# Refining a minibinder against a bacterial N-acetyltransferase

The target is 2,3,4,5-tetrahydropyridine-2,6-dicarboxylate N-acetyltransferase, a bacterial enzyme of lysine biosynthesis. The site spans several of its strands and loops and a neighboring helix.

Target sequence: MVIKDLKNKKVKVHESCFIAETADIIGDVTIGEDSSIWYKTVLRGDDNYIKVGKSTNIQDNSVVHISHLYPTVIGNYVTIGHNAIIHACTIGDCTLIGMGAIVLDGAEVGSETIIGAGSLVAPGKKIPSGVLAIGSPAKVVRELTEEEKKGLRDSAEGYVKYANEHKI

Starting binder, 78 residues: SEEVKPGSPAFYDNQLKLFYKYVKEGLSYDDARAKVLEEYPSELAKEIANHFASVAKRFGVVSENFKYIVLGFDYFNQ

Co-folded model of the target and the binder:
Amino acid sequence: MVIKDLKNKKVKVHESCFIAETADIIGDVTIGEDSSIWYKTVLRGDDNYIKVGKSTNIQDNSVVHISHLYPTVIGNYVTIGHNAIIHACTIGDCTLIGMGAIVLDGAEVGSETIIGAGSLVAPGKKIPSGVLAIGSPAKVVRELTEEEKKGLRDSAEGYVKYANEHKI
Amino acid sequence: SEEVKPGSPAFYDNQLKLFYKYVKEGLSYDDARAKVLEEYPSELAKEIANHFASVAKRFGVVSENFKYIVLGFDYFNQ
Repeated sequence: MVIKDLKNKKVKVHESCFIAETADIIGDVTIGEDSSIWYKTVLRGDDNYIKVGKSTNIQDNSVVHISHLYPTVIGNYVTIGHNAIIHACTIGDCTLIGMGAIVLDGAEVGSETIIGAGSLVAPGKKIPSGVLAIGSPAKVVRELTEEEKKGLRDSAEGYVKYANEHKI
Repeated sequence: SEEVKPGSPAFYDNQLKLFYKYVKEGLSYDDARAKVLEEYPSELAKEIANHFASVAKRFGVVSENFKYIVLGFDYFNQ
């Protein structure tokens, strides 16, 4: 586990978070209450800031980075699936980024939305709230059902509980 | 019967069920995709079927849980 401040860039992790022993968090990174950062995941806020809300999980082997132009902002109750790349973008509350997905610079993903497994959200793309977007490049293909929206919140809340088992 | 609106959950679900059916009948993922597109020839259907085939090639179609895998839900909690 590397938690490393940079000059004038401090890591601020809420005490309730789970941070896996193989995760690295570097620079201007703020992580809210009950969030979890899983094994071999890297958050690096070395030129701009990263903000992660509450009860958000960023699963194993994911990368969160920024650009000079864009910070990365991840909302509350967000699930970032395994092996995702979240780069200089904004992700709304209760959204799921499917495993292996890539979200690029200046993209804005709305709330209560699913980015399907392995999809690529192109630079500057705006994905509305409440939809399923899939493909490379990702395109909106339908609205979510109420059951799916409930599942998004349940996923995030479930990971809060699952993370507690890893705190030892 | 009545046409299912493009972009609706039912439009998506009907294609997923059909893709899964063809794979269970022994078609390759590419052939299953092609068969779905014979019934659903629109550009939206092409995007959906391409995604199903892409995810199937990466993860396989091992059960009815494929419907969750294509969405990217964390299935290791199941």

All structures are computer models of binder and target together, and the binding outcomes are predictions drawn from them, not measurements.

Each candidate carries one or more replacements in the binder and is compared with the reference, the best design so far. The starting binder is the first reference.

## 1. Phe76Arg

Binder Phe76, in a loop near the C-terminus, packs against target Tyr159. For binding to the target, Phe76Arg is predicted to be about neutral, so the reference stays.

The arginine finds no lasting partner. Elsewhere, binder His51 gains a hydrogen bond to the backbone of target Ala117, while binder Asp74 loses one to target His82. These changes may offset each other, or the aromatic contact may contribute little.

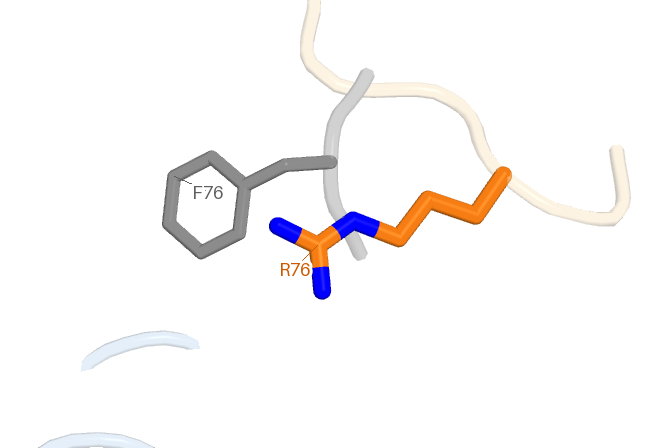
Phe76Arg, with the old binder overlaid on the new pose and no target residue near enough to draw; close-ups show old side chains in gray, new ones in orange and target residues in blue. These views use one predicted model apiece and draw its polar contacts as dashes; the text follows the consensus of the predictions, so the two can differ.

## 2. Leu44Phe

Leu44, in the binder's third helix, rests on Val141 in a target strand. Predicted binding with Leu44Phe worsens, and the replacement is dropped.

The model cannot place this candidate reliably. Both side chains are hydrophobic, so shape is the likelier problem: a broad, rigid ring may not fit where leucine does.

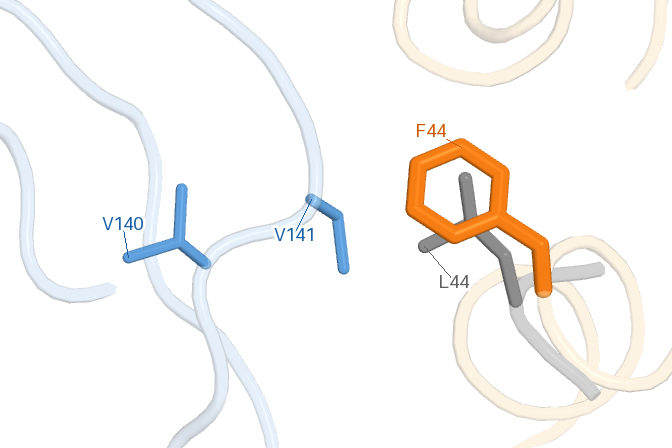
Leu44Phe beside target Val140 and Val141.

## 3. Ile48Gly and His51Tyr

Further along that helix, binder Ile48 touches target Val141, and binder His51 lies against target Gly116, Ala117 and Ile134. The sequence containing Ile48Gly and His51Tyr is predicted to bind more loosely, and neither is kept.

Its pose is uncertain. Glycine removes a hydrophobic side chain and tends to destabilize helices, while tyrosine may crowd the target backbone. Either or both could be responsible.

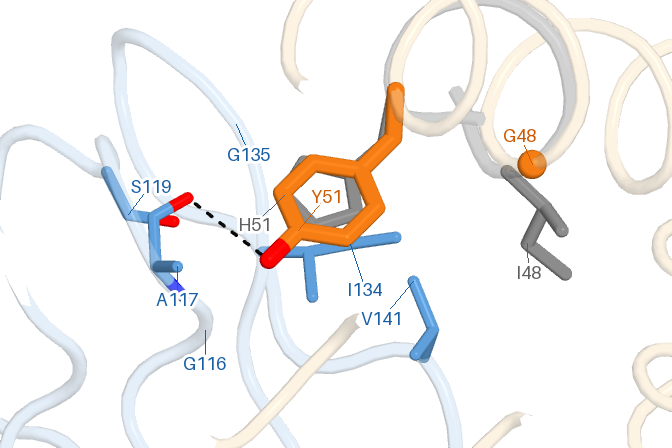
Ile48Gly and His51Tyr with target Gly116, Ala117, Ser119, Ile134, Gly135 and Val141.

## 4. Phe76Leu

Here leucine replaces the binder loop's Phe76, the ring that meets target Tyr159. Phe76Leu is computed to be roughly neutral for binding, leaving the reference unchanged.

Like arginine, leucine makes no persistent contact with the target. Since charged and hydrophobic replacements fare alike, this side chain probably matters little in the starting design.

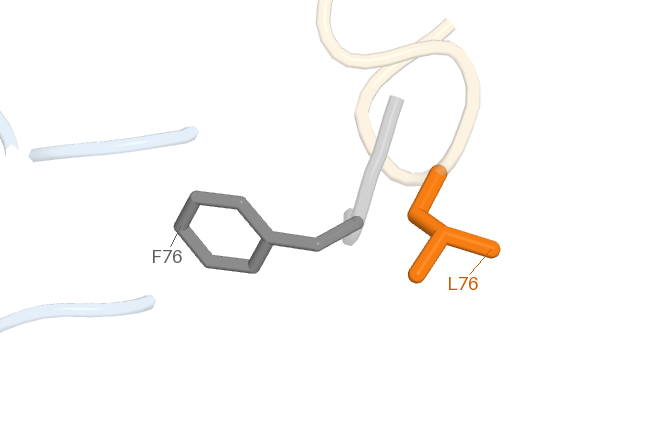
Phe76Leu, with the old binder overlaid on the new pose and no target residue close enough to draw.

## 5. Arg58Pro

Arg58, in the binder's third helix, only grazes target Asn83, Gly100 and Gly118. With Arg58Pro, modeled binding weakens, and the candidate is set aside.

No dependable pose emerges. Proline lacks the backbone NH used in helical hydrogen bonding, so it may distort the helix and displace neighbors such as binder Phe59, which packs on target Met99.

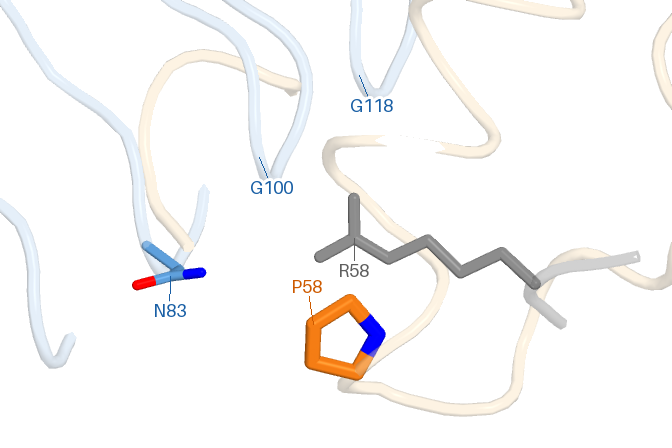
Arg58Pro, overlaid on the earlier design's pose, with target Asn83, Gly100 and Gly118.

## 6. Gly72Ser

Binder Gly72, in the loop after the fourth helix, makes glancing contact with target Leu96, Gly98, Met99 and Ala117. The sequence containing Gly72Ser is expected to bind less tightly and is not retained.

The model is unsure how it docks. Even a small side chain may be too much here, or the loop may need backbone angles that only glycine adopts easily.

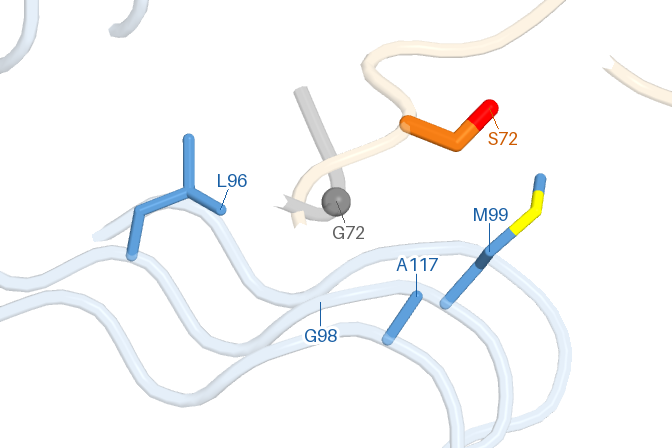
Gly72Ser near target Leu96, Gly98, Met99 and Ala117.

## 7. Gly72Leu and Phe73His

In the same binder loop, Gly72 skims the surface around target Met99, and Phe73 packs against target Leu96, Ile114, Gly151 and Leu152. Together, Gly72Leu and Phe73His are predicted to be detrimental, so the reference stands.

The modeled arrangement is unreliable. Leucine adds bulk where serine is already unfavorable, and histidine brings polarity to a hydrophobic patch. Their separate effects cannot be told apart.

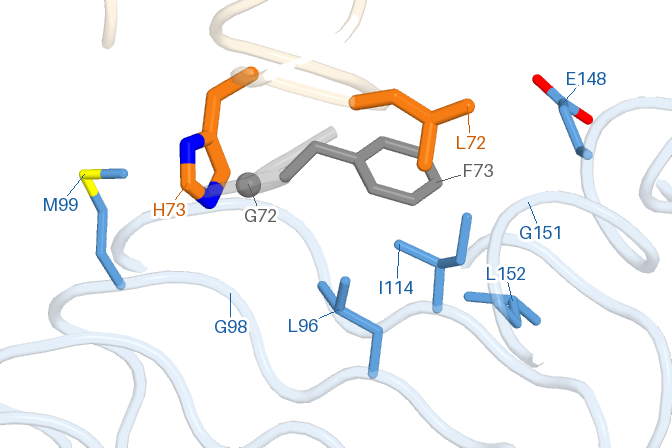
Gly72Leu and Phe73His, overlaid on the earlier design's pose, with target Leu96, Gly98, Met99, Ile114, Glu148, Gly151 and Leu152.

## 8. Leu71Gly

Leu71, in the binder's fourth helix, packs against target Leu132. Computed binding with Leu71Gly worsens, and the replacement is discarded.

The complex has no well-defined pose. Removing the side chain probably leaves a hydrophobic gap, and glycine may also loosen the helix.

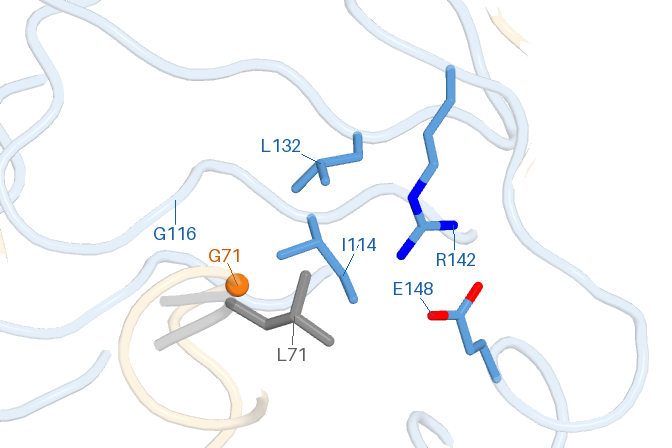
Leu71Gly with target Ile114, Gly116, Leu132, Arg142 and Glu148.

## 9. Leu71Lys

Lysine now replaces binder Leu71, the partner of target Leu132. The sequence containing Leu71Lys is predicted to hold the target more loosely, so leucine stays.

Again the placement is doubtful. Lysine suits a helix and offers length, but burying its charge would be costly. Together with the glycine result, this suggests a need for nonpolar bulk.

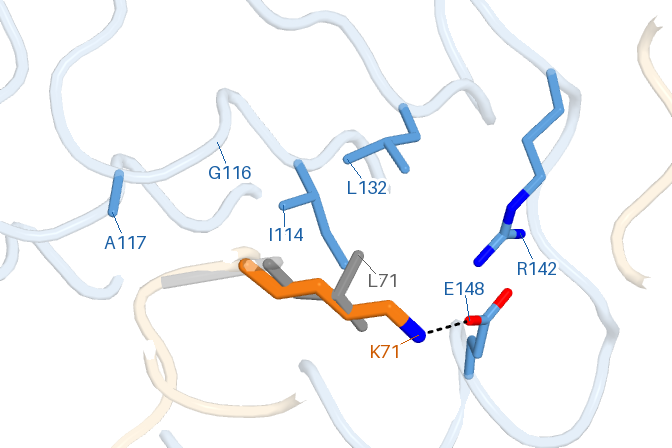
Leu71Lys with target Ile114, Gly116, Ala117, Leu132, Arg142 and Glu148.

## 10. Ile48Leu

Binder Ile48 reaches from the third helix to target Val141. For binding, Ile48Leu is predicted to be detrimental, and it is not carried forward.

The model settles on no trustworthy pose. Leucine matches isoleucine in size but branches one carbon further out, so this contact may depend on exact shape.

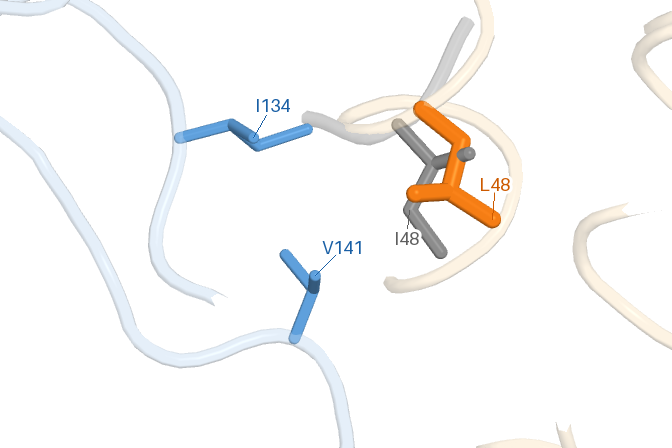
Ile48Leu next to target Ile134 and Val141.

## 11. Gly72Ile

Isoleucine replaces Gly72, where the binder loop brushes target Leu96, Gly98, Met99 and Ala117. Predicted binding with Gly72Ile declines, and the reference is unchanged.

This pose is also uncertain. Every candidate with a side chain here, polar or hydrophobic, fares worse, which points to limited room or a backbone shape that needs glycine.

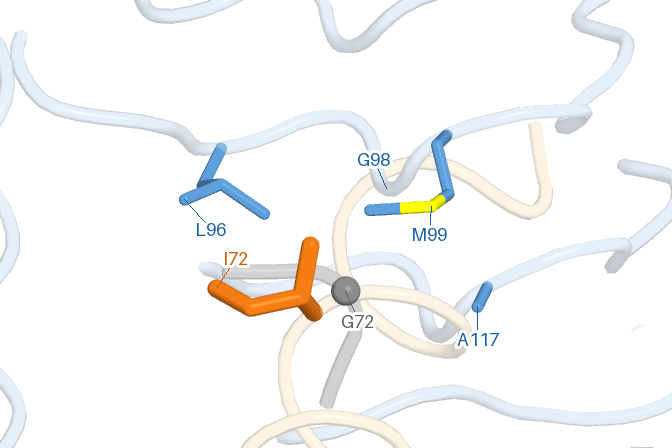
Gly72Ile, overlaid on the earlier design's pose, with target Leu96, Gly98, Met99 and Ala117.

## 12. Val70Leu

Val70, in the binder's fourth helix, lightly touches target Gly116 and Ala117. The sequence containing Val70Leu is predicted to bind more tightly and becomes the reference.

Leu70 forms a backbone-to-backbone hydrogen bond with target Ala117. Binder His51 also bonds to the Ala117 backbone, and binder Leu71 gains packing on target Ile114. The leucine side chain probably acts indirectly: it suits helices better than valine and may help seat this segment.

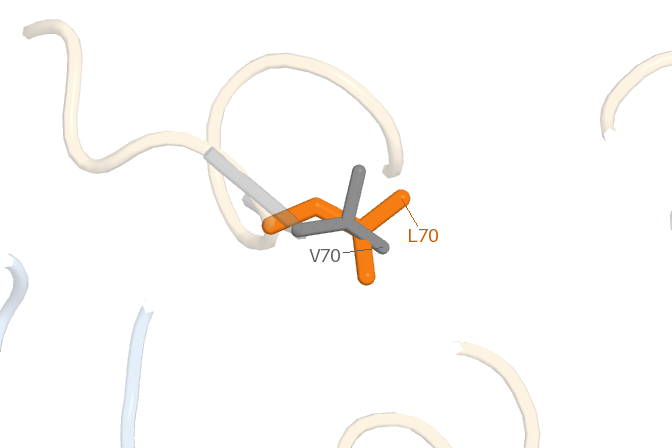
Val70Leu, with no target residue close enough to draw.

## 13. Phe73Leu

The binder loop's Phe73 covers target Leu96, Ile114, Gly151 and Leu152. Phe73Leu is computed to be beneficial for binding and joins Val70Leu in the reference.

Leu73 keeps the contacts with target Ile114, Gly151 and Leu152, and trades Leu96 for Glu148. A smaller side chain that remains hydrophobic may settle more easily against the target helix.

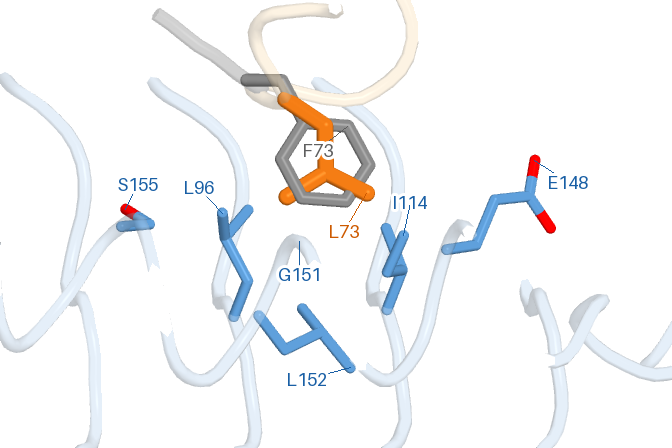
Phe73Leu among target Leu96, Ile114, Glu148, Gly151, Leu152 and Ser155.

## 14. Gln15Leu and Arg58Lys

Gln15, in the binder's first helix, has no consistent target contact, and binder Arg58 sits at the fringe of target Asn83, Gly100 and Gly118. With Gln15Leu and Arg58Lys, predicted binding improves, and both enter the reference.

Leu15 stays clear of the target, and Lys58 just brushes target Gly118. The contacts do not explain the gain, and neither replacement can be credited alone. Unlike proline, lysine preserves both charge and helix compatibility.

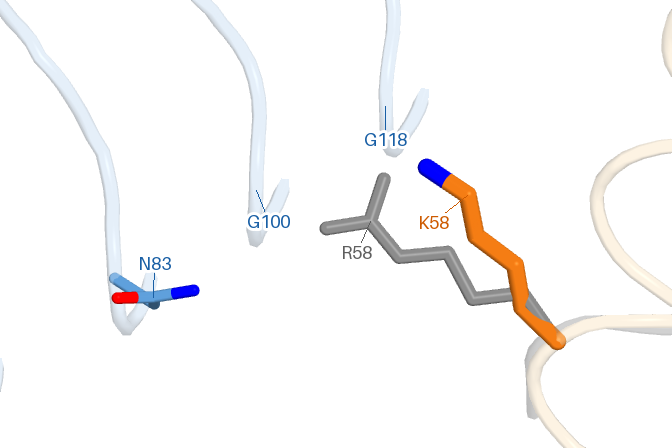
Arg58Lys with target Asn83, Gly100 and Gly118.

## 15. Ser8Ala

Ser8, in the loop before the binder's first helix, makes marginal contact with target Arg142. The sequence containing Ser8Ala is expected to bind more tightly and takes over as the reference.

Alanine's own contact is just as faint, but its neighbors engage. Binder Glu3 forms a salt bridge with target Lys125, binder Gly7 makes a backbone-to-backbone hydrogen bond with target Val141, and binder Pro9 packs on target Arg142. Losing the hydroxyl may let the loop lie differently along the target strand.

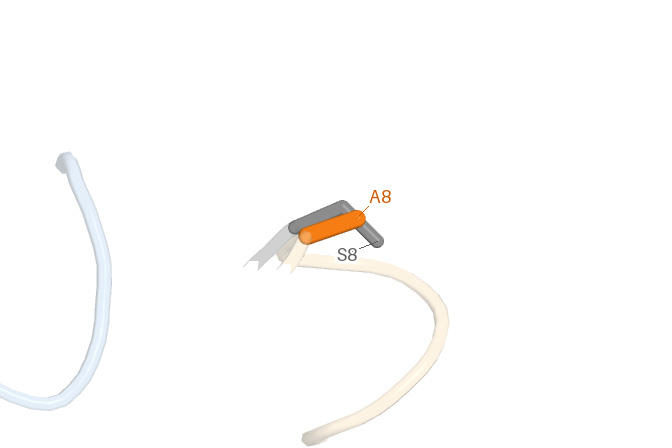
Ser8Ala, with no target residue near enough to draw.

## 16. Leu70Met

Binder Leu70, in the fourth helix, shares a backbone hydrogen bond with target Ala117. For binding, Leu70Met is predicted to be detrimental, so leucine remains.

Met70 preserves that bond, and binder Lys67 even gains a salt bridge with target Glu148, so the contacts do not account for the decline. Methionine also suits helices, but its flexible chain may support this segment less well than leucine's compact branch.

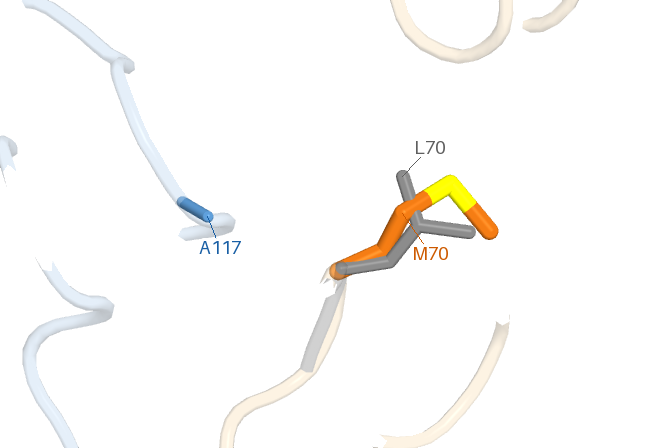
Leu70Met beside target Ala117.

## 17. Tyr12Ser and Tyr75Phe

Tyr12, in the binder's first helix, packs on target Leu132 and Arg142. Binder Tyr75, in the C-terminal loop, lies against target Asp154, Ser155, Gly158 and Tyr162, and hydrogen bonds to Tyr162. With Tyr12Ser and Tyr75Phe, predicted binding worsens sharply, and both are rejected.

The model gives no reliable pose. Serine removes a large packing surface, while phenylalanine keeps a ring but lacks the hydroxyl for hydrogen bonding. Either loss could matter, and this candidate does not separate them.

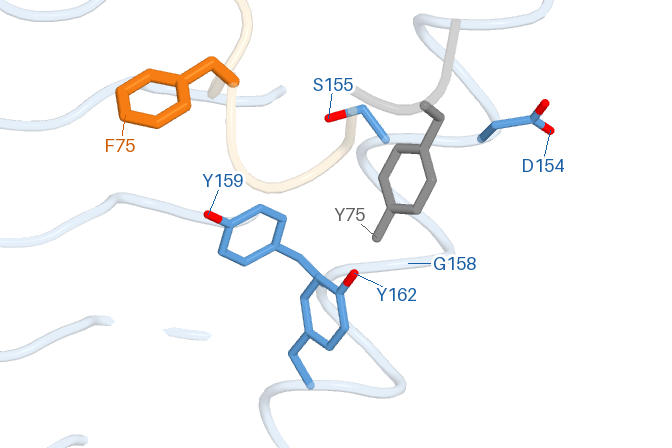
Tyr75Phe, overlaid on the earlier design's pose, with target Asp154, Ser155, Gly158, Tyr159 and Tyr162.

## The resulting design

The best design is candidate 15, which carries Ser8Ala, Gln15Leu, Arg58Lys, Val70Leu and Phe73Leu. It is predicted to bind far better than the starting binder, and its interface is modeled with confidence.

Final sequence: SEEVKPGAPAFYDNLLKLFYKYVKEGLSYDDARAKVLEEYPSELAKEIANHFASVAKKFGVVSENFKYILLGLDYFNQ

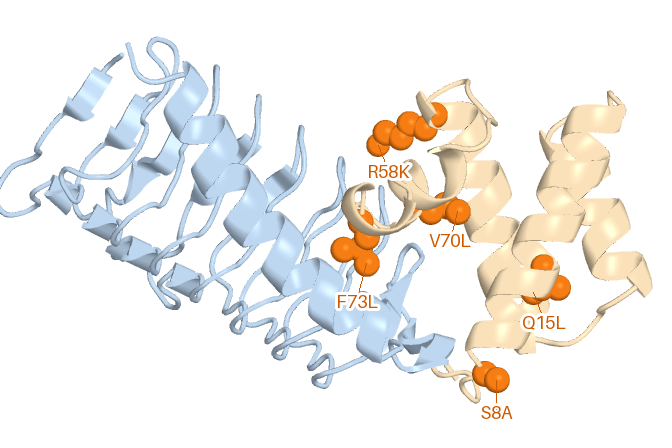
The final complex, with the target in pale blue, the binder in pale orange and side chains that differ from the start as orange spheres.

## What this target wants from a binder

The predictions favor closely fitted hydrophobic side chains on the target's strands: binder Leu44 on Val141, Ile48 on Ile134 and Val141, and Leu71 on Leu132. Against target Ile114, Glu148 and Leu152, they prefer leucine to phenylalanine at binder position 73. Binder Tyr12 and Tyr75 are best kept, though they are only tested together.

Polar contacts surround this packing. Binder His51 and Leu70 bond to the backbone of target Ala117, and binder Gly7 to that of target Val141. Acidic binder residues Glu3 and Glu47 pair with target Lys125 and Lys139, respectively. The models favor leucine at binder position 70 and alanine at 8, probably for how they position the backbone. Position 76 appears tolerant in the starting design, but its phenylalanine packs on target Glu147, Glu148 and Gly151 in the final one, so that freedom may not carry over.

In the binder, the predictions argue against any side chain at 72, glycine or lysine at 71, proline at 58, an aromatic ring at 44, and even a change of branching at 48.